The target is an HTH LytTR-type domain-containing protein from Paraphotobacterium marinum.

Target sequence: MEVTGDKSKSNKQNEKYFSVNALNQNIVVKENEIMRVESSGNYVHLHTTEHFFPMRQTLTTLLKELSGNFIQIKRGVVVNLKYVLDLNNNEMVLINEDRYTVSEKYIDELNLAWKNYA

Starting binder sequence: MTLSEFLYEMLQVYRAEGESGARRFLEENGKKYLKDSQIRKVMRTTRRVLKENGVDLDDEVEKAFLVYFVTKELNQ

The two are predicted to dock like this:
């Protein structure tokens, strides 16, 4: 069972996914395939390693639905620790070689989460 | 910038300047992403999907889906 639009699936089996619909298509984006989420206007963009999918939702609301592997690193940007290649000082590198400077507000929580994730 | 993000930008050009503008954009800016044969395939797929589905190029979600289809076709 899945919920379309801007909501995660409520399945008790811990497998969360998002259904994005357009052009008579339904694309299922599994939570564990999401590398990062970025806010963009009235949408968030769910980025996998190959694609991105807009969803009408706020980042704050979505973050409450995402698993503990997701953590905010700066205003408007949340990453999935599964896809972090390296975190050194306040610079994060993702497996696709994208780089982010982590905002001071988030760095302590991020460092703890990264240490525990390994 | 990923191929998907680049193709999304191509659709912004398509909206503003039509098919010829989009082709020119790909030819002038797409060398790191696409060979000439792939540019032709992108244009054919874009035209087909636009026509078959009536894609609204002002709609952010429909553009993202169009990019998704184009990328899938390139990998076939």
């Amino acid at each position: 069972m899945e919920v379309t639009g801007d909501k995660s699936k409520s399945n008790k089996q811990n497998e969360k996914y998002f259904s994005v619909n357009a052009l008579n298509q339904n694309i299922v984006v599994k939570e564990n395939e999401i590398m990062r989420v970025e806010s963009s206007g009235n949408y968030v963009h769910l980025h996998t390693t190959e694609h991105f999918f807009p969803m009408r939702q706020t980042l704050t609301t979505l973050l409450k639905e995402l698993s503990g592997n997701f953590i905010q690193i700066k205003r408007g940007v949340v990453v999935n620790l599964k896809y972090v290649l390296d975190l050194n000082n306040n610079e994060m590198v993702l497996i696709n070689e994208d780089r982010y400077t982590v905002s001071e507000k988030y760095i302590d929580e991020l460092n703890l989460a990264w240490k525990n994730y390994a | 910038m990923t191929l998907s993000e680049f193709l999304y930008e191509m659709l912004q050009v398509y909206r503003a300047e039509g098919e010829s503008g989009a082709r020119r954009f790909l030819e002038e800016n797409g060398k790191k992403y696409l060979k000439d044969s792939q540019i032709r395939k992108v244009m054919r797929t874009t035209r087909r999907v636009l026509k078959e589905n009536g894609v609204d190029l002002d709609d952010e979600v429909e553009k993202a889906f169009l990019v998704y289809f184009v990328t899938k076709e390139l990998n076939q």

All structures and binding effects described here are computed predictions, not experimental measurements.

## Round 1: positions 8, 65, 66 and 69

The starting binder receives p.Tyr8Glu/p.Phe65Leu/p.Leu66Phe/p.Phe69Tyr. Its Tyr8 rests on target Phe52, while in helix 4, Phe65 covers target Val20 to Leu23, Gln25 and Ile27, Leu66 grazes target Leu23, and Phe69 meets target Gln25. The predicted effect on binding is a large reduction. No reliable complex emerges, and the start is retained. A charge beside target Phe52 may be costly, but no replacement is isolated.

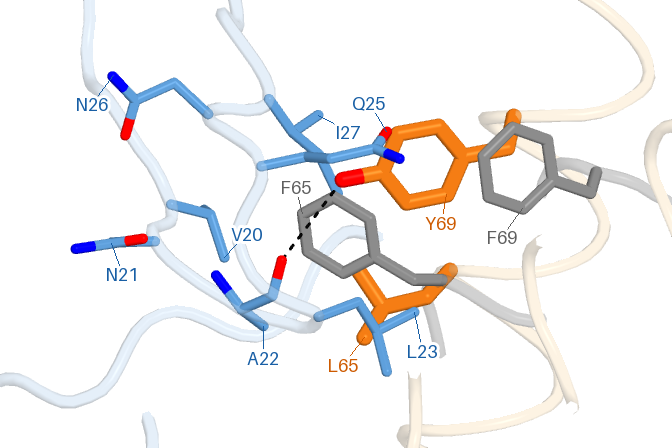
Binder p.Phe65Leu/p.Phe69Tyr near target Val20 to Ile27, with old side chains gray, new ones orange and target residues blue. Only one of the repeated predictions is pictured each time, with dashes for its possible hydrogen bonds; the text counts only contacts that most of the models share.

## Round 2: positions 8, 60, 65 and 68

In p.Tyr8Arg/p.Glu60Lys/p.Phe65Gln/p.Tyr68Leu, binder Tyr8 and Phe65 change again, along with Glu60, which touches target Tyr43 and Pro54, and Tyr68, which lies against target Ile27, His51 and Phe53. Given these replacements, the model expects greatly diminished binding. The placement is uncertain and the variant is discarded. Removing aromatic rings across the interface plausibly sacrifices too much packing.

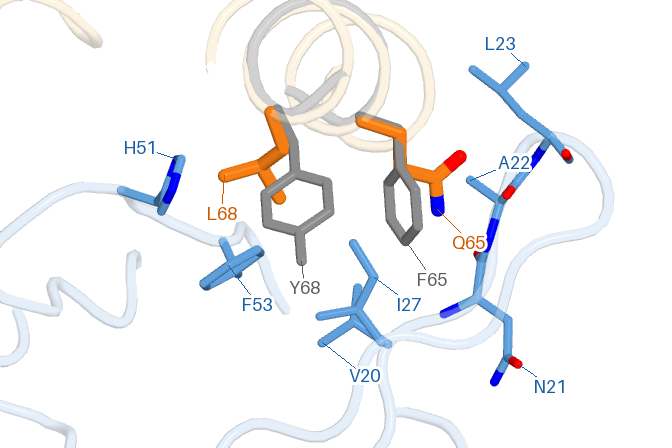
Binder p.Phe65Gln/p.Tyr68Leu, overlaid on the earlier pose, near target Leu23, Ile27, His51 and Phe53.

## Round 3: position 2

The replacement p.Thr2Ala alters a binder loop residue with no stable target contact. The variant shows no real gain or loss in predicted binding and is not adopted. Alanine also makes no lasting contact, as fits a position outside the interface.

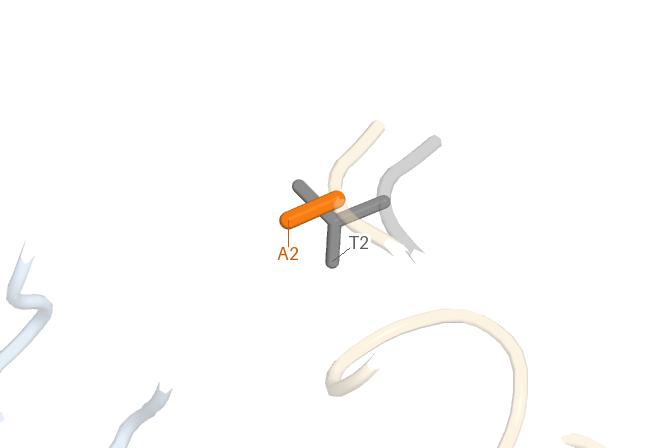
Binder p.Thr2Ala, with no target residue near enough to draw.

## Round 4: position 8

The replacement p.Tyr8Phe removes the hydroxyl from the helix 1 ring that rests on target Phe52. Carrying it, the modelled complex appears more stable, and this becomes the best design so far. Binder Phe8 keeps the contact, while Ser4 gains packing on target Phe52, Glu60 on target His45, and Phe69 on target Leu23. The less polar ring may suit its aromatic partner better and let the binder settle closer.

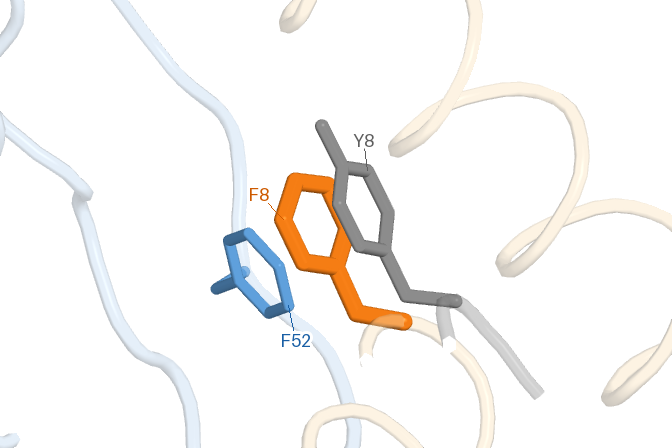
Binder p.Tyr8Phe beside target Phe52.

## Round 5: positions 60, 64, 66 and 68

Helix 4 receives p.Glu60Asp/p.Ala64Asp/p.Leu66Met/p.Tyr68Trp. Binder Glu60 hydrogen-bonds to target Ser40 and His45, Ala64 sits against target Pro54, Leu66 brushes target Leu23, and Tyr68 contacts target Ile27, His51 and Phe53. Judged against the best design so far, the predicted effect on binding is a large reduction. The variant has no dependable pose and is dropped. Possible causes include a carboxylate pressed against nonpolar target Pro54 and shorter reach at binder position 60.

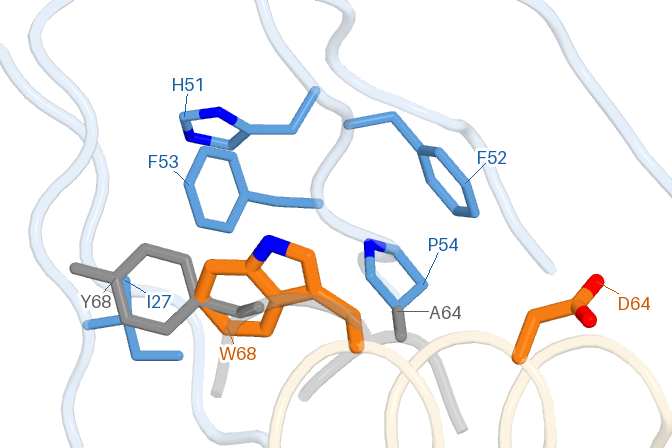
Binder p.Ala64Asp/p.Tyr68Trp near target Ile27 and His51 to Pro54.

## Round 6: position 68

The replacement p.Tyr68Ile exchanges the binder ring lying on target Ile27, His51 and Phe53 for a branched aliphatic group. The model expects sharply diminished binding, so tyrosine stays. This change alone leaves the complex without a credible arrangement. Hydrophobicity seems insufficient here, and tyrosine's particular shape and reach probably matter.

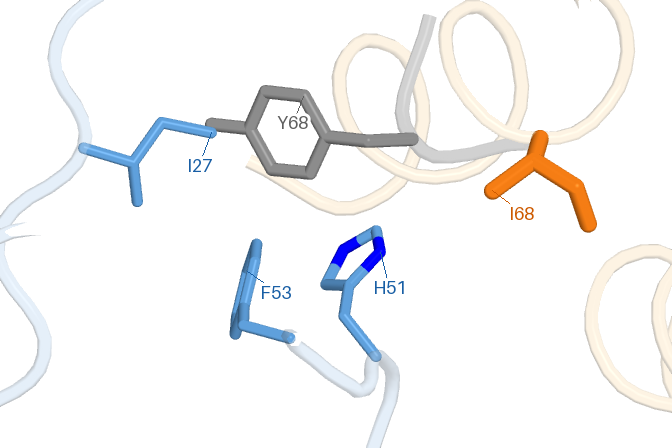
Binder p.Tyr68Ile, overlaid on the earlier pose, near target Ile27, His51 and Phe53.

## Round 7: position 53

The replacement p.Asn53Gln lengthens a binder helix 3 residue that only skims target Leu23. The variant is predicted to bind about as well as the best design so far and is not adopted. Glutamine also reaches target Asn24, but both contacts are apparently too light to matter.

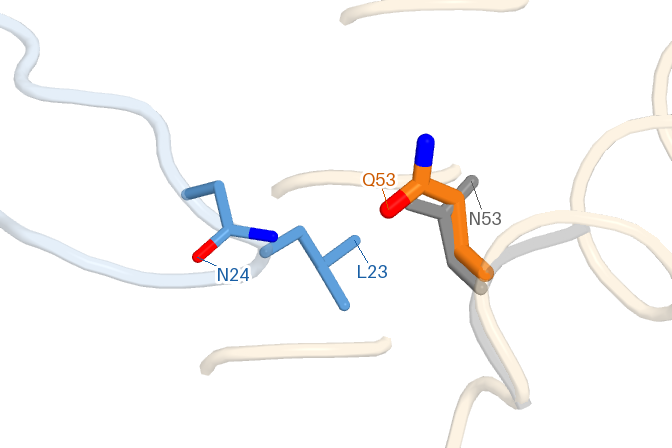
Binder p.Asn53Gln near target Leu23 and Asn24.

## Round 8: positions 53, 62, 65 and 69

This round combines p.Asn53Gln/p.Glu62Gln/p.Phe65Val/p.Phe69Met. Binder Asn53 skims target Leu23, Glu62 packs against it, Phe65 spans target Val20 to Leu23, Gln25 and Ile27, and Phe69 touches target Leu23 and Gln25. With these replacements, the modelled complex appears far more stable and becomes the best design so far.

Binder Gln53 now packs on target Leu23 and hydrogen-bonds to its backbone and to target Asn24. Binder Gln62 and Met69 preserve their predecessors' contacts, while Val65 gives up target Val20 and Asn21. Binder Ser4 trades packing on target Phe52 for a hydrogen bond to target His51, Thr71 switches from hydrogen bonding to packing on that histidine, and Val61 leaves target Tyr43. Less bulk on helix 4 may bring Gln53 within bonding range. Since that replacement was neutral alone, the gain needs at least one of the others.

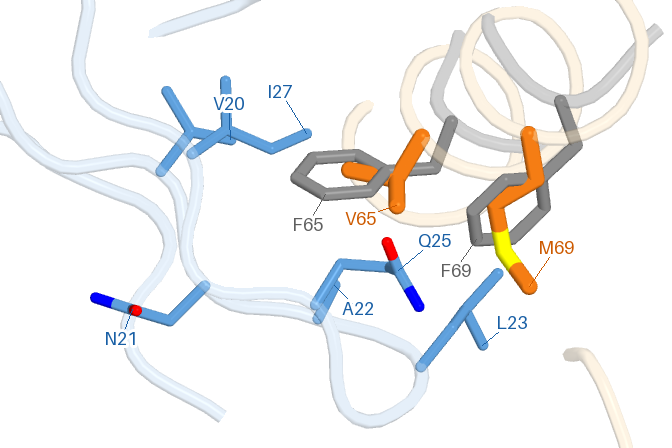
Binder p.Phe65Val/p.Phe69Met near target Ala22, Leu23, Gln25 and Ile27.

## Round 9: positions 8, 53, 62 and 68

The set p.Phe8His/p.Gln53Lys/p.Gln62Asp/p.Tyr68Met alters the binder's partners for target Phe52 (Phe8), Leu23 and Asn24 (Gln53), Leu23 (Gln62), and Ile27, His51 and Phe53 (Tyr68). The computed effect on binding is a large reduction, and the set is rejected. The new residues keep the packing partners, but Lys53 lacks glutamine's hydrogen bonds. Binder Glu5 also loses its salt bridge to target Arg36 and its contact with target Phe52. These polar losses may contribute.

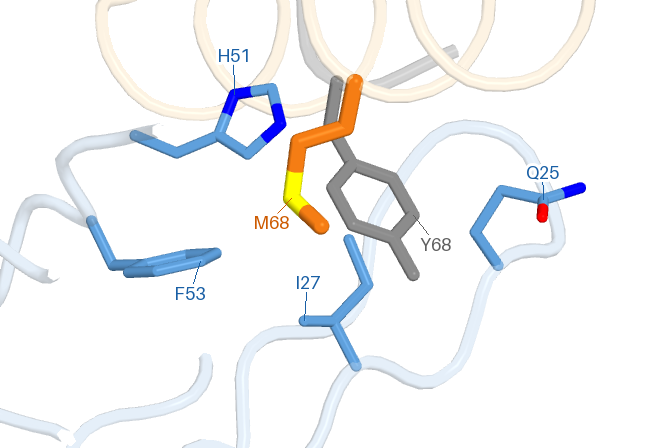
Binder p.Tyr68Met near target Gln25, Ile27, His51 and Phe53.

## Round 10: positions 4, 55, 61 and 71

Next comes p.Ser4Ala/p.Val55Ile/p.Val61His/p.Thr71Ser. Binder Ser4 hydrogen-bonds to target His51 and the Glu50 backbone, while Val55, Val61 and Thr71 touch target Leu23, Pro54 and His51, respectively. Given these changes, the model expects much weaker binding. It finds no convincing pose, and none is kept. Alanine lacks the bonding hydroxyl, and histidine may crowd target Pro54.

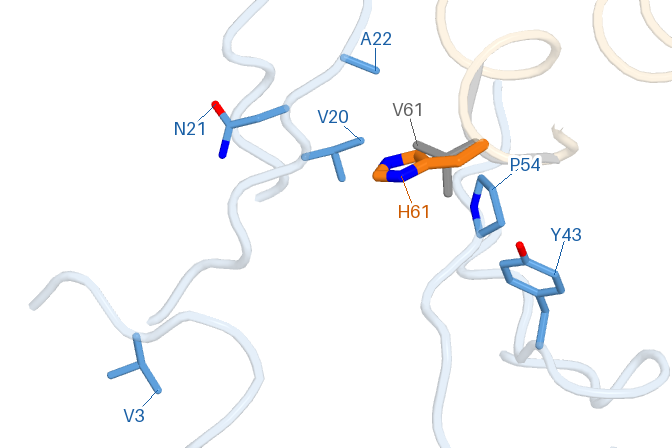
Binder p.Val61His near target Val20, Tyr43 and Pro54.

## Round 11: positions 8, 55, 62 and 68

In p.Phe8Ile/p.Val55Tyr/p.Gln62Phe/p.Tyr68Gln, binder Val55 and Gln62, both against target Leu23, become aromatic. Binder Phe8, on target Phe52, and Tyr68, on target Ile27, His51 and Phe53, lose their rings. The variant is predicted to bind far worse and is dropped. Its position on the target is unresolved. Losing Tyr68 could suffice, as in round 6, and the new rings may crowd target Leu23.

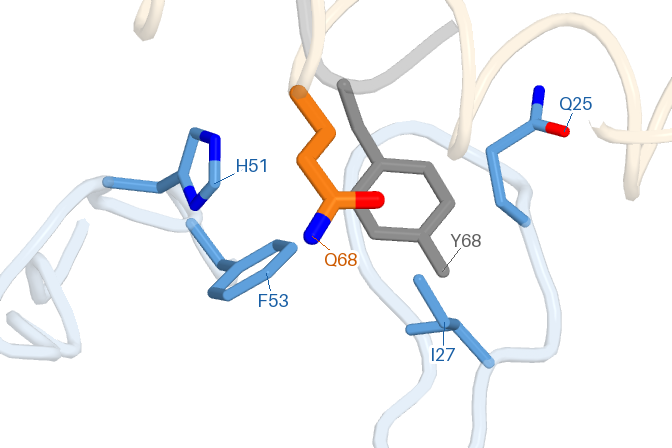
Binder p.Tyr68Gln near target Gln25, Ile27, His51 and Phe53.

## Round 12: positions 8, 60, 62 and 66

The binder receives p.Phe8Leu/p.Glu60Asn/p.Gln62Ile/p.Leu66Met. Its Phe8 contacts target Phe52, Glu60 hydrogen-bonds to target His45 and packs on target Tyr43 and Pro54, and Gln62 and, faintly, Leu66 touch target Leu23. The modelled complex appears far less stable than the best design so far, which stands. No trustworthy pose shows why, though shorter Asn60 might fail to reach target His45.

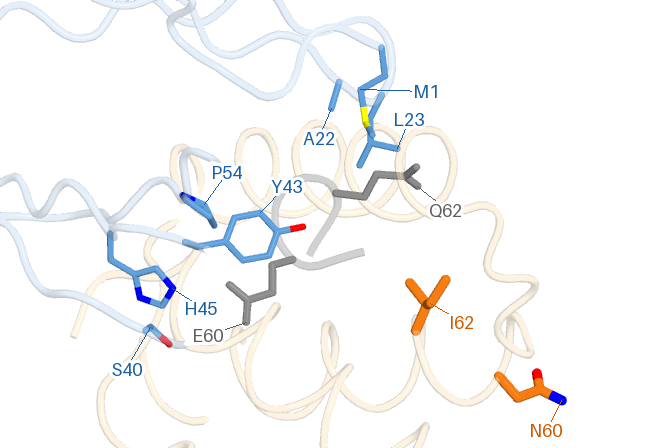
Binder p.Glu60Asn/p.Gln62Ile, overlaid on the earlier pose, near target Leu23, Tyr43, His45 and Pro54.

## Round 13: positions 5, 64, 66 and 68

The replacements are p.Glu5Asp/p.Ala64Ser/p.Leu66Arg/p.Tyr68His. Binder Glu5 pairs with target Arg36 and lies on target His47 and Phe52. Binder Ala64 meets target Pro54, Leu66 grazes target Leu23, and Tyr68 covers target Ile27, His51 and Phe53. The predicted effect on binding is a large reduction. The variant cannot be placed reliably and is discarded. Aspartate may be too short for the salt bridge, and histidine a poor match for tyrosine's site.

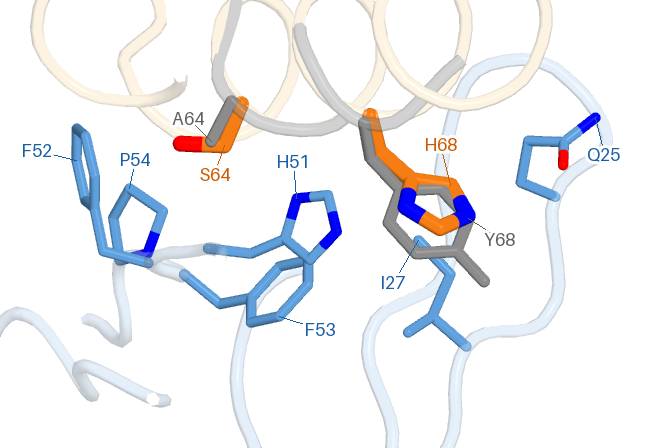
Binder p.Ala64Ser/p.Tyr68His, overlaid on the earlier pose, near target Ile27 and His51 to Pro54.

## Round 14: positions 4, 59, 65 and 69

This round tests p.Ser4Tyr/p.Asp59Val/p.Val65Tyr/p.Met69Gln. Binder Ser4 bonds to target Glu50 and His51, and loop residue Asp59 has no regular partner. Binder Val65 contacts target Ala22, Leu23, Gln25 and Ile27, and Met69 shares target Leu23 and Gln25. The model expects greatly diminished binding, so the set is rejected. No clear pose forms. The tyrosines may be too bulky, although earlier designs accommodate phenylalanine at binder position 65.

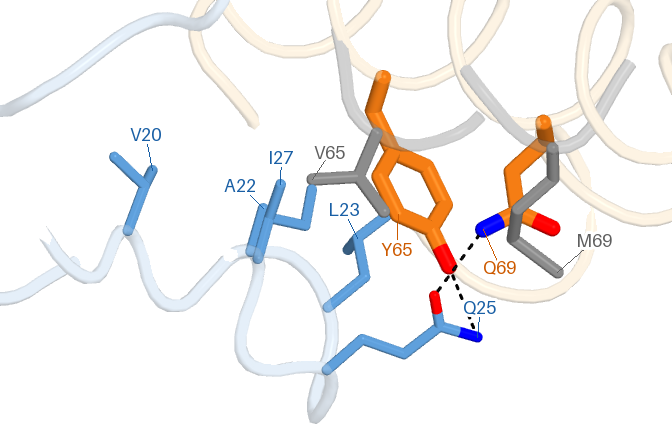
Binder p.Val65Tyr/p.Met69Gln near target Ala22, Leu23, Gln25 and Ile27.

## Round 15: positions 5, 8, 68 and 69

The set p.Glu5Ile/p.Phe8Leu/p.Tyr68Trp/p.Met69Gln changes the binder's partners for target Arg36, His47 and Phe52 (Glu5), Phe52 (Phe8), Ile27, His51 and Phe53 (Tyr68), and Leu23 and Gln25 (Met69). The variant is dropped, with far worse predicted binding. Binder Ile5 retains only target Phe52, as does Leu8, and Trp68 adds target Gln25. Binder Gln69 loses target Leu23, and Glu60 its bond to target His45. Extra packing, including binder Ser4 and Ala64 on target Phe52, apparently cannot offset the lost salt bridge and other contacts.

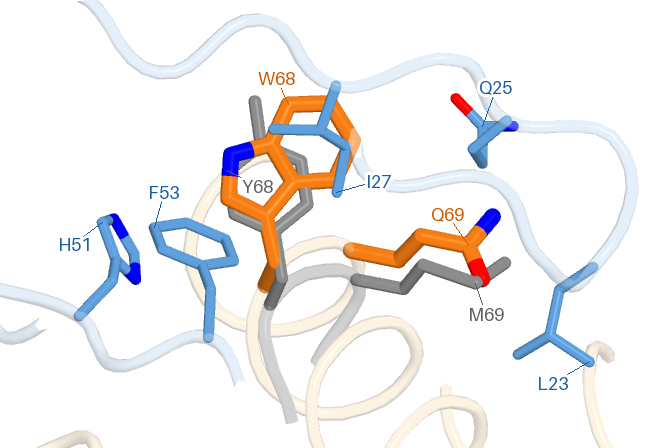
Binder p.Tyr68Trp/p.Met69Gln near target Leu23, Gln25, Ile27, His51 and Phe53.

## Round 16: position 35

The replacement p.Lys35Ser shortens a binder loop residue with no persistent target contact. Carrying it, the modelled complex appears about as stable as the best design so far, which is retained. Ser35 likewise has no partner. Binder Ser4 loses its hydrogen bond to target His51, suggesting that this bond contributes little.

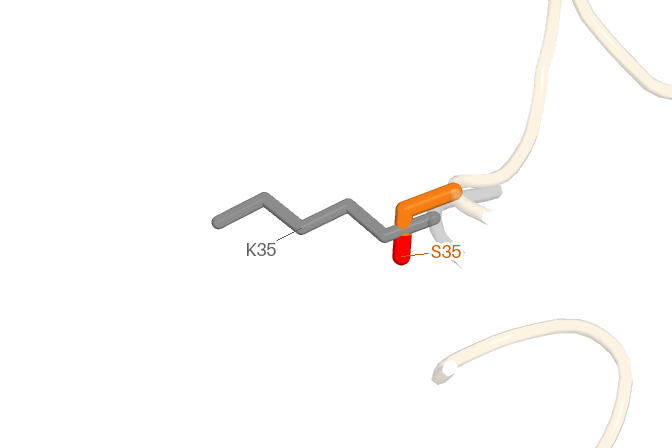
Binder p.Lys35Ser, with no target residue near enough to draw.

## Round 17: positions 5, 60, 62 and 65

In p.Glu5Asp/p.Glu60Ile/p.Gln62Asn/p.Val65Thr, the binder residues replaced are Glu5, paired with target Arg36, Glu60, bonded to target His45, Gln62, on target Leu23, and Val65, on target Ala22, Leu23, Gln25 and Ile27. The predicted effect on binding is a reduction, and the variant is not kept. Binder Asp5 makes no stable contact, suggesting that charge without reach is insufficient. Binder Ile60 still packs on target Tyr43 and Pro54 but cannot form the hydrogen bond, Asn62 keeps target Leu23, and Thr65 loses target Ile27. Any of these losses may contribute.

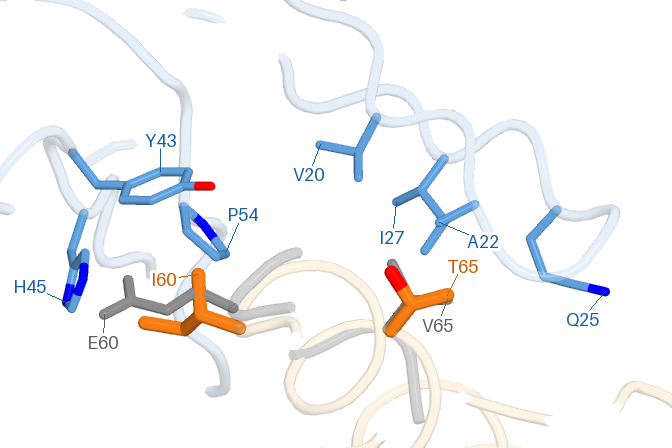
Binder p.Glu60Ile/p.Val65Thr near target Ala22, Ile27, Tyr43, His45 and Pro54.

## Round 18: positions 60, 62, 66 and 72

Helix 4 receives p.Glu60Arg/p.Gln62Ile/p.Leu66Tyr/p.Lys72Asp. Binder Glu60 engages target Tyr43, His45 and Pro54, Gln62 packs on target Leu23, and Leu66 and Lys72 brush target Leu23 and Gln25, respectively. Given these replacements, the model expects much weaker binding, and they are rejected. The pose is uncertain. Arginine cannot accept a hydrogen bond as glutamate can, which is one possible cause.

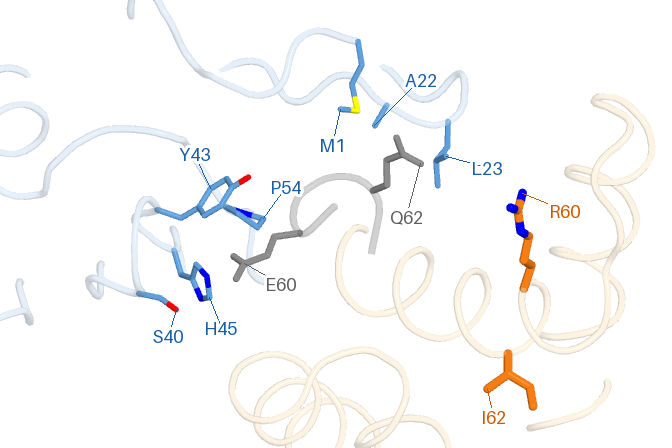
Binder p.Glu60Arg/p.Gln62Ile, overlaid on the earlier pose, near target Leu23, Tyr43, His45 and Pro54.

## Resulting design and target preferences

The best design overall comes from round 8 and carries p.Tyr8Phe/p.Asn53Gln/p.Glu62Gln/p.Phe65Val/p.Phe69Met. It is predicted to bind far better than the start, with a confidently modelled interface.

Final binder sequence: MTLSEFLFEMLQVYRAEGESGARRFLEENGKKYLKDSQIRKVMRTTRRVLKEQGVDLDDEVQKAVLVYMVTKELNQ

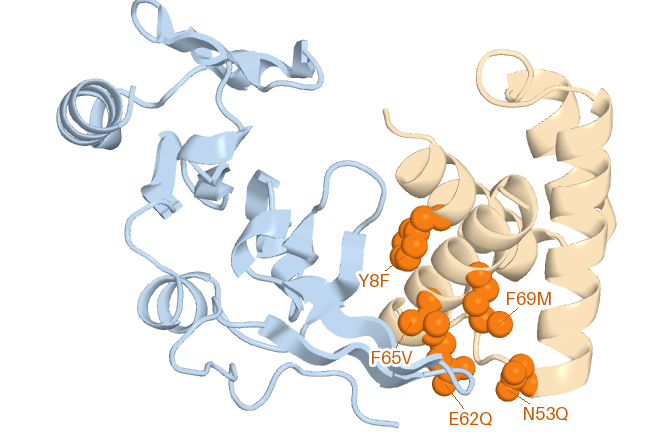
The final complex, with the target pale blue, the binder pale orange and side chains that differ from the start as orange spheres.

The predictions favor a binder that covers the target's strands around Phe52 and Ile27 and surrounds its loop residue Leu23. Single replacements give the firmest evidence: binder position 8 prefers phenylalanine to tyrosine against target Phe52, and position 68 prefers tyrosine to isoleucine against target Ile27, His51 and Phe53. Around target Leu23, the favored binder combination is hydrogen-bonding Gln53, neutral Gln62, compact Val65 and flexible Met69, alongside Val55.

Grouped replacements suggest, less firmly, keeping long acidic side chains at binder positions 5 and 60 to reach target Arg36 and His45. They also support small nonpolar Val61 and Ala64 against target Pro54, and Ser4 and Thr71 beside the target's Glu50–His51 loop. The predictions argue against replacing binder Tyr68, shortening either glutamate, or trading polar contacts for extra packing, and show no benefit from the changes at binder loop positions 2 and 35.